# Walking an Antibody Fv Across the Surface of CopZ

The target is the bacterial copper chaperone CopZ, and the binder is an antibody Fv made of two chains, VH and VL.

Target sequence: MEKVKLNVKGMSCQHCVKAVESALEAIDGVSSVKVKLSSGTAVVLYDGAKTNVGALKAAINAQGYQAE

Starting Fv, VH then VL: VH: QVQLVQSGAELKKPGSSVKVSCKASGYIDEFMSINWVKQAPGQGLEWIGRIYLDDGRTHYNQDFKDKATLTVDKSTNTAYMELSSLRSEDTAVYYCARTERRGLYDWGQGTLVTVSS VL: DIQMTQSPSTLSASVGDRVTITCKASENIGSRLSWYQQKPGKAPKLLIYGGSNLHTGVPSRFSGSGSGTDFTLTISSLQPDDFATYYCGQARKLPYTFGQGTKVEVK

Predicted starting complex, target first:
Amino acid sequence: MEKVKLNVKGMSCQHCVKAVESALEAIDGVSSVKVKLSSGTAVVLYDGAKTNVGALKAAINAQGYQAE
Amino acid sequence: QVQLVQSGAELKKPGSSVKVSCKASGYIDEFMSINWVKQAPGQGLEWIGRIYLDDGRTHYNQDFKDKATLTVDKSTNTAYMELSSLRSEDTAVYYCARTERRGLYDWGQGTLVTVSS
Amino acid sequence: DIQMTQSPSTLSASVGDRVTITCKASENIGSRLSWYQQKPGKAPKLLIYGGSNLHTGVPSRFSGSGSGTDFTLTISSLQPDDFATYYCGQARKLPYTFGQGTKVEVK
């Protein structure tokens, strides 16, 4: 299991938080997701054999937010 | 290892409310979330929602959004579920359970809530 | 919501039998399926996570297989301790949902 903290720009409400959480949780290999609106961050626990940080960022971008 | 200990059985009248507790002990991290699961007598399992212990953020099953309210007391690592406007169909055993690797790994012993007039 | 359909609902078996329980998801859930065992008056207990991973302390006669929509729990040689109700549960998306259960009882 690997852990990454991503900065997510453009989240302005709890609906945005839930959308990002749902998109990340849908990725095969993602074990745990925690998105915080106040700090604009997403912390993800994942299986590096099944996914990677690039795929996590792409899922956030697909929701209309910028991940760093 | 995490242990979950729930509050005792409750006998309630229709229209009242009840608050069930679930105390977590052992290793607790930032991903610690407590799920609540309903099991009516002789029935299967129904997920109510979950709450993160560190910041109290919640996710609800839409079917329970107006019935259940989840809260936490971080200082005691205790999650709470309050059921409002109790009706006879709310009679069930309610479990708390910890999520890990997308499964419910550690379960509380269950709390029987009985609603009768 | 993702519907989980277990079969059979009830299964009569003898000690030593090979027992197979199936679980079908209404949409692709990848490998995000768990199996639980429950005995009367007790909380459910995790057996299998991620479709096929044996939880710590679970006897090796239990195994899980499948991915996508079709999943199977197998008990290779049924023991007296295995008479119980079994549930599958998906954690692909919220709300988490469970199968209706399979009661394994003495023949």

Residues are numbered sequentially along each chain. The structures and binding outcomes described here all came from computation; none was measured in the laboratory.

## VH Y52D

The first candidate replaced a large aromatic residue in CDR-H2 with a small acidic one. Affinity class for Y52D: improved, by prediction. The starting design had not been placed on the target with any confidence, so what Y52 did there cannot be said. In the candidate, VH D52 formed a salt bridge with target K34, a strand residue. The likely reason is charge: an acid suits a lysine in a way that a tyrosine cannot. D52 was carried forward into the running best.

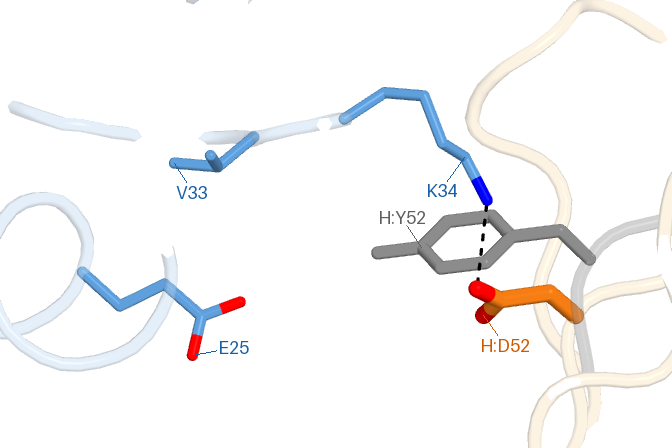
Close-up of VH Y52D with target residues E25, V33 and K34; the old side chain is gray, the new one orange and the target blue. Only one of the repeated predictions is pictured each time, with dashes for its possible hydrogen bonds; the discussion ignores those that don't recur across predictions.

## VH R57L

Also in CDR-H2, this edit exchanged a long, positively charged side chain for a nonpolar one. The short version for R57L: likely much better binding, according to the model. VH R57 had formed a salt bridge with target E21, on a helix. L57 gave that up and lay against target K18 instead. Meanwhile VH R50 formed its own salt bridge with E21, and VH D54 came to rest against K34, although VH D52 now sat near E21, an unfavorable pairing of like charges. Perhaps leucine paid off because its nonpolar surface suits the aliphatic part of K18, while R50 still answered the charge on E21. L57 joined D52 in the running best.

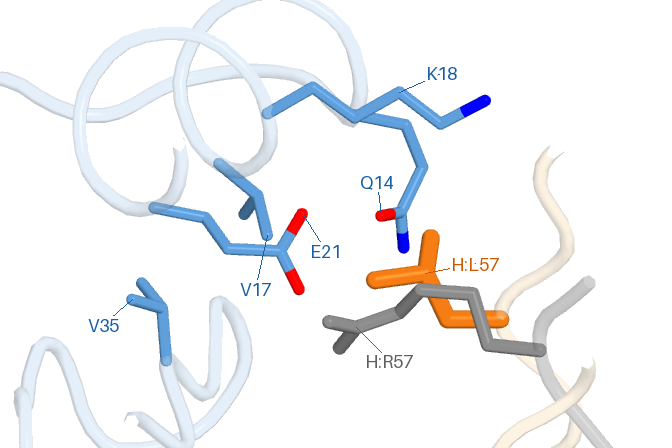
Close-up of VH R57L with target residues Q14, V17, K18, E21 and V35.

## VH D54E with VL G30V

This candidate lengthened an acid in CDR-H2 by one carbon and gave a CDR-L1 glycine a branched side chain. On this prediction, D54E and G30V together would make binding weaker. VH D54 had rested against target K34; E54 formed salt bridges with both K34 and K36. VL G30 had made no steady contact, and V30 settled against target D28. The backbone of VH E30 also gained a hydrogen bond to K34, and the like-charge approach of VH D52 to E21 disappeared. Those changes look mostly favorable, so the contacts do not explain the loss, and the pair does not show which edit was responsible. The running best was kept.

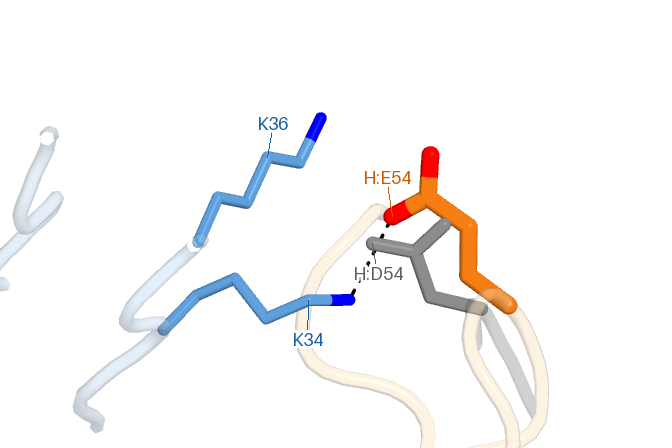
Close-up of VH D54E with target residues K34 and K36.

## VL G30V

Here the CDR-L1 edit was tried by itself. On the matter of G30V, binding suffered in the prediction. Glycine had made no steady contact, whereas V30 again sat against target D28. A plausible reason is polarity, since a nonpolar side chain offers nothing to a charged aspartate. Valine alone was therefore enough for a predicted loss, which leaves the effect of VH D54E unresolved. VL G30 stayed.

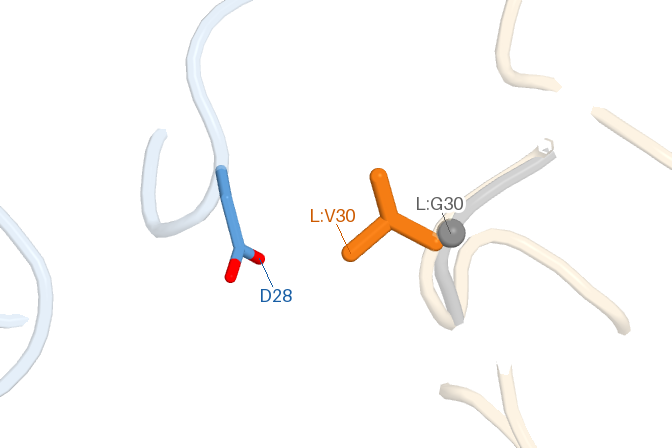
Close-up of VL G30V with target residue D28.

## VH H59M

At the end of CDR-H2, a polar aromatic residue became a flexible, nonpolar one. Affinity class for H59M: heavily compromised, as modelled. VH H59 had rested on target K18 and formed a hydrogen bond with target E21. M59 kept the contact with K18 but lost the hydrogen bond. Methionine's side chain cannot replace that polar link to the glutamate, which probably accounts for at least part of the drop. H59 was retained.

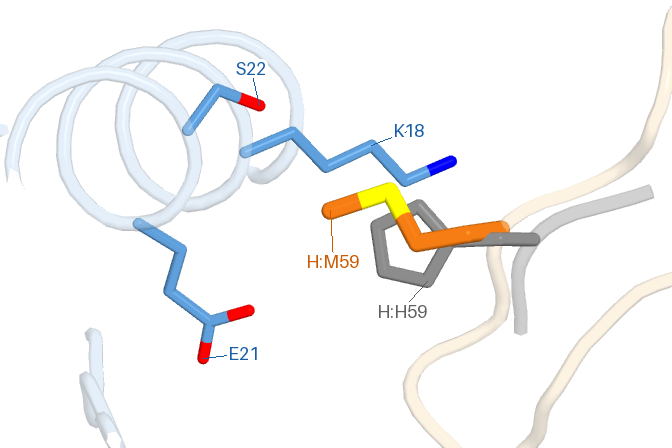
Close-up of VH H59M with target residues K18, E21 and S22.

## VH R101E

This edit reversed the charge of a CDR-H3 residue. The short version for R101E: likely worse binding, on the computed result. VH R101 had only grazed target S31, and E101 made similarly slight contact with S31 and M1. So little changed at the interface that the contacts offer no clear explanation. The running best kept its arginine.

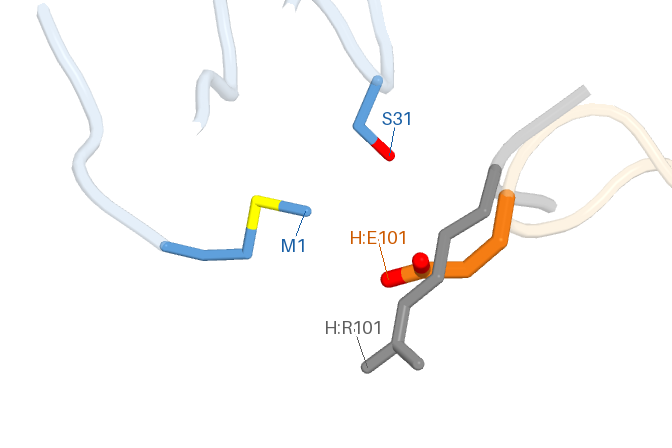
Close-up of VH R101E with target residues M1 and S31.

## VH E30N

In CDR-H1, a charged acid gave way to its neutral, shorter relative asparagine. On this prediction, E30N would make binding far weaker. VH E30 had formed a salt bridge with target K3, on a strand. The candidate could not be placed confidently, so any contacts of N30 are unknown. Asparagine has no charge to offer a lysine, and losing that attraction may have contributed. E30 remained.

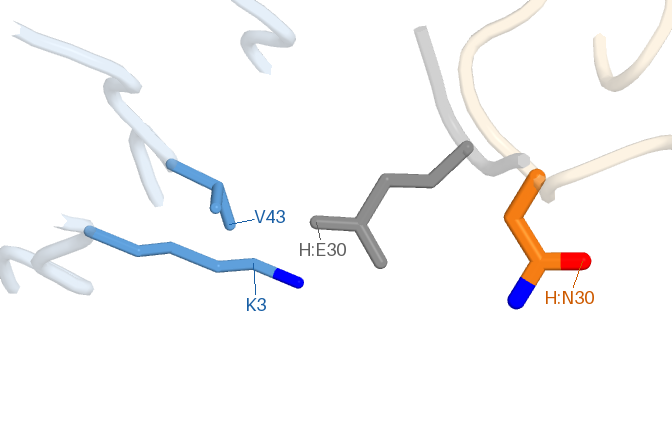
Close-up of VH E30N, laid onto the earlier design's pose, with target residues K3 and V43.

## VH R101E with VL R32K

The CDR-H3 charge reversal returned, now beside a CDR-L1 swap of one basic residue for another. On the matter of R101E with R32K, binding suffered badly in the model. VH E101 again made only slight contact with target M1 and S31. VL R32 had used its side chain to hydrogen-bond to the backbone of target E25, I27 and V30; K32 kept the links to E25 and I27, lost the one to V30 and leaned on A26. VL S31 gained a hydrogen bond to D28, while VH D54 lost its contact with K34. R101E alone had shown a smaller predicted loss, but this pair cannot say whether lysine was harmful by itself or only in this company. Neither edit was kept.

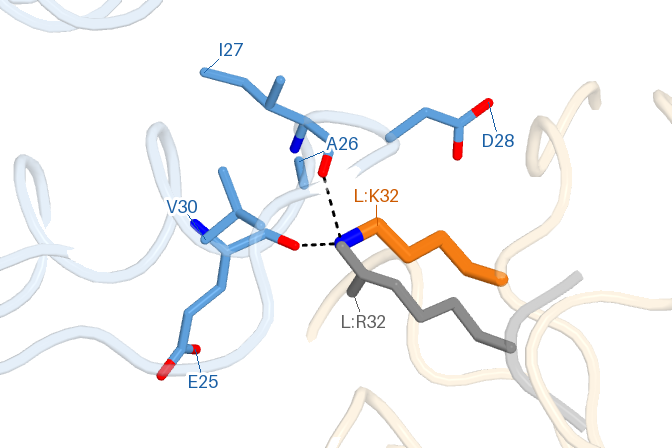
Close-up of VL R32K with target residues E25, A26, I27, D28 and V30.

## VH F31P

This CDR-H1 edit replaced a large aromatic side chain with a compact, rigid one. Affinity class for F31P: severely compromised, by prediction. VH F31 had covered a broad patch of target strand residues: K3, S32, V33, K34, V43 and L45. With P31, no confident placement was found, so its contacts cannot be described. Proline is much smaller and has no aromatic ring, so it probably could not cover the same patch. F31 was retained.

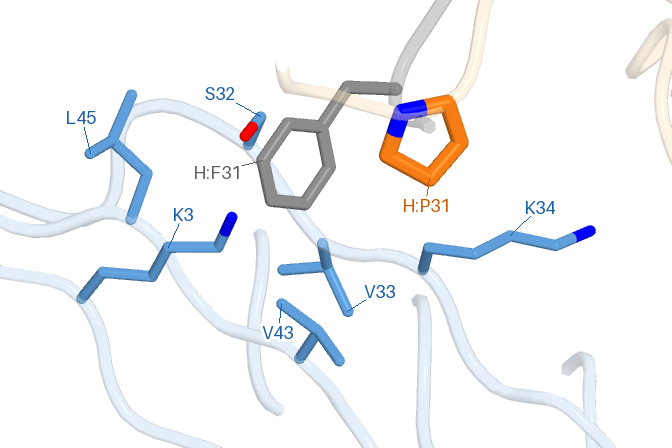
Close-up of VH F31P with target residues K3, S32, V33, K34, V43 and L45.

## VH H59Y with VL R92V

This candidate put a larger aromatic residue in CDR-H2 and a nonpolar one in place of a CDR-L3 arginine. The short version for H59Y with R92V: likely much worse binding, as computed. VH Y59 preserved both of histidine's contacts, resting on target K18 and hydrogen-bonding to E21. VL R92 had packed against target A26 and hydrogen-bonded to its backbone, whereas V92 made only faint contact with E25 and A26. Valine cannot form such a side-chain hydrogen bond, which makes R92V the more visible loss, but the two effects were not separated. The running best was unchanged.

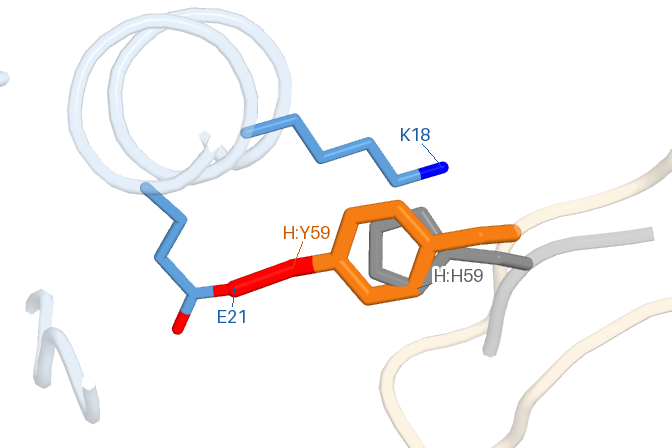
Close-up of VH H59Y with target residues K18 and E21.

## VH E30D with VH D55E

Two acids changed length here: one in CDR-H1 became shorter, and one in CDR-H2 became longer. On this prediction, E30D and D55E together would make binding far weaker. VH E30 lost its salt bridge with target K3, D30 making just a light contact with K34. VH D55 had formed a salt bridge with K34; E55 packed against K36 instead. The charges were all still present, so side-chain length may have decided whether they met their lysines. How much each edit cost remains unknown, and both original acids stayed.

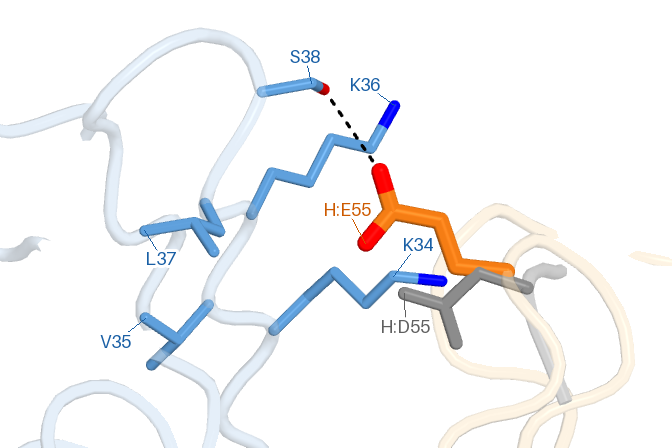
Close-up of VH D55E with target residues K34, V35, K36, L37 and S38.

## VH S33K with VH R102M

This candidate placed a lysine in CDR-H1 and exchanged a CDR-H3 arginine for methionine. On the matter of S33K with R102M, binding improved in the prediction. VH S33 had made no steady contact; the side chain of K33 hydrogen-bonded to the backbone of target V33. VH R102 had both packed against target E25 and formed a salt bridge with it, and M102 kept only the packing. Elsewhere, VL R32 gained a salt bridge with D28, and VH D52 no longer crowded E21. The new hydrogen bond may have helped, but the gain belongs to the pair. Both edits were carried forward, alongside D52 and L57.

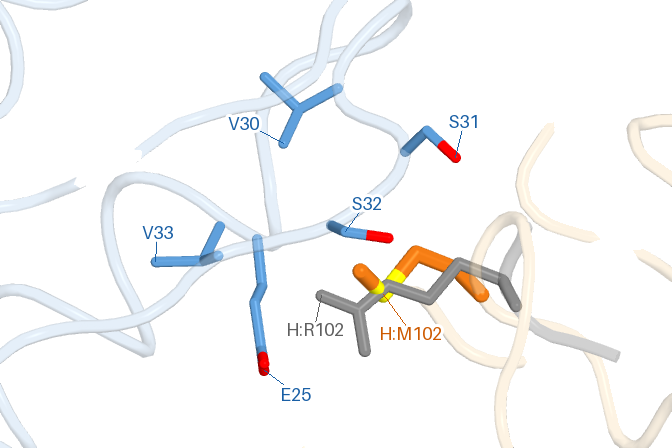
Close-up of VH R102M with target residues E25, V30, S31, S32 and V33.

## VH F31W with VL S31V

One edit enlarged the CDR-H1 aromatic; the other replaced a small polar residue in CDR-L1 with a nonpolar one. Affinity class for F31W with S31V: compromised, on the model's estimate. VH W31 covered the same target residues as phenylalanine had: S32, V33, K34, V43 and L45. VL S31 had hydrogen-bonded to target D28 through both backbone and side chain, but V31 only brushed it. VH E30 also lost its salt bridge with K3, though its backbone gained a hydrogen bond to K34, and VH D54 and D55 lost their contacts with K34. The missing polar contacts may explain the drop, but neither edit can be blamed alone. The running best stood.

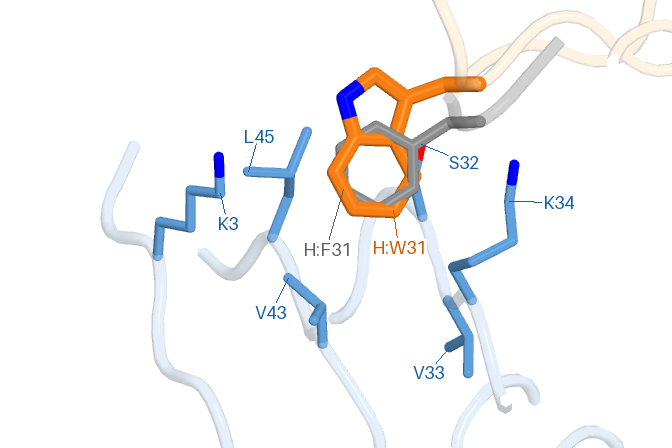
Close-up of VH F31W with target residues K3, S32, V33, K34, V43 and L45.

## VL R32K

The CDR-L1 swap of arginine for lysine was now tested alone, on the updated running best. The short version for R32K: likely no real change, by prediction. VL R32 had hydrogen-bonded to the backbone of target E25, I27 and V30 and formed a salt bridge with D28. K32 retained the links to E25 and I27, lost the other two, and packed against A26. Lysine's positive charge and remaining hydrogen bonds may have been sufficient here. With no predicted gain, arginine was kept.

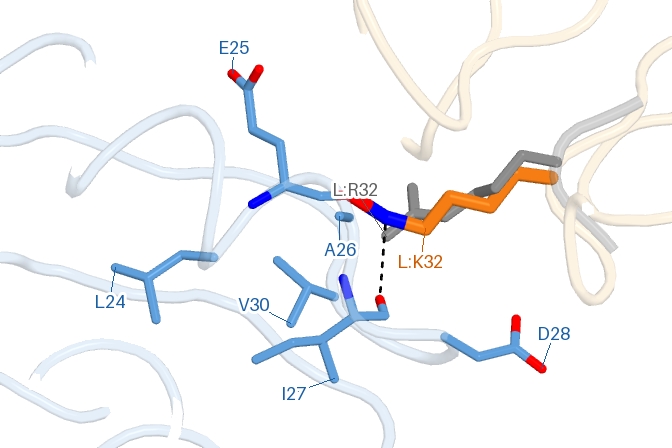
Close-up of VL R32K with target residues L24, E25, A26, I27, D28 and V30.

## VH H59E with VL S31V

This candidate put an acid at the CDR-H2 histidine and again placed valine in CDR-L1. On this prediction, H59E and S31V together would make binding far weaker. VH E59 still packed on target K18 but lost histidine's hydrogen bond to E21. VL V31 made only marginal contact with D28 and K50, and VL R32 lost its salt bridge with D28. VH K33 did gain a salt bridge with E21, and VH L57 reached Q14, but VH D52 again came close to E21. An acid at position 59 is a poor match for a glutamate, a possible contributor to a loss that the two edits share. Neither was adopted.

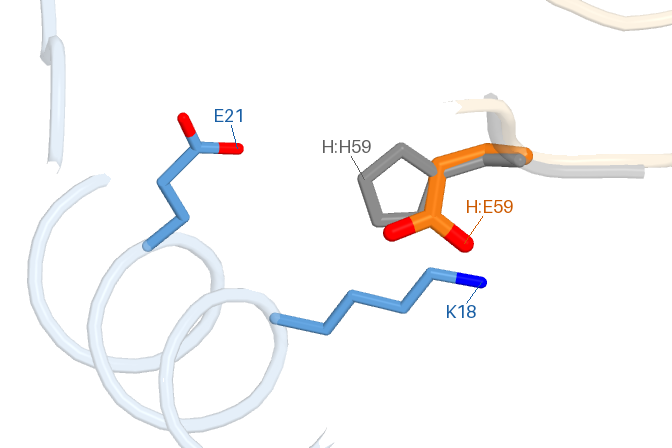
Close-up of VH H59E with target residues K18 and E21.

## The best design overall

The overall best was the running best with four VH edits: Y52D, R57L, S33K and R102M. It was predicted to bind far better than the starting design, through a confidently modelled interface.

Final Fv, VH then VL: VH: QVQLVQSGAELKKPGSSVKVSCKASGYIDEFMKINWVKQAPGQGLEWIGRIDLDDGLTHYNQDFKDKATLTVDKSTNTAYMELSSLRSEDTAVYYCARTERMGLYDWGQGTLVTVSS VL: DIQMTQSPSTLSASVGDRVTITCKASENIGSRLSWYQQKPGKAPKLLIYGGSNLHTGVPSRFSGSGSGTDFTLTISSLQPDDFATYYCGQARKLPYTFGQGTKVEVK

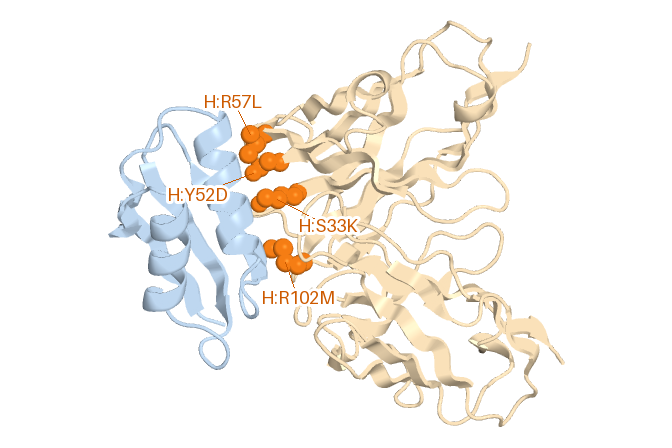
The whole final complex, with the target in pale blue, the binder in pale orange and the side chains that differ from the start as orange spheres.

## What CopZ wants from a binder

The predictions favor acids in VH facing the target's lysines: E30 toward K3, and D52, D54 and D55 toward K34. Acid length may matter too, though the shortened E30 and lengthened D55 were tested only together. Between these contacts, VH 31 favors a broad aromatic. Proline there was predicted to be very costly, while tryptophan kept the contacts but appeared only in a losing pair.

On the helix side, the needs change. VH R50 answers E21 and E25, VH L57 offers K18 a nonpolar surface, and VH H59 joins K18 to E21. Every replacement tried at 59 accompanied a large predicted loss, but only methionine was tested alone. VH K33 and M102 are favored as a pair, with their separate contributions unknown.

In VL, the predictions favor polar or basic side chains: S31 for D28, R32 for D28 and nearby backbone, and R92 for the backbone of A26. Lysine seemed tolerable at 32 in the later design. Valine is best avoided at VL 30, where it was unfavorable alone, and is suspect at 31 and 92, where it was tried only in pairs. An acid at VH 101 also looks unfavorable, for reasons the contacts do not reveal.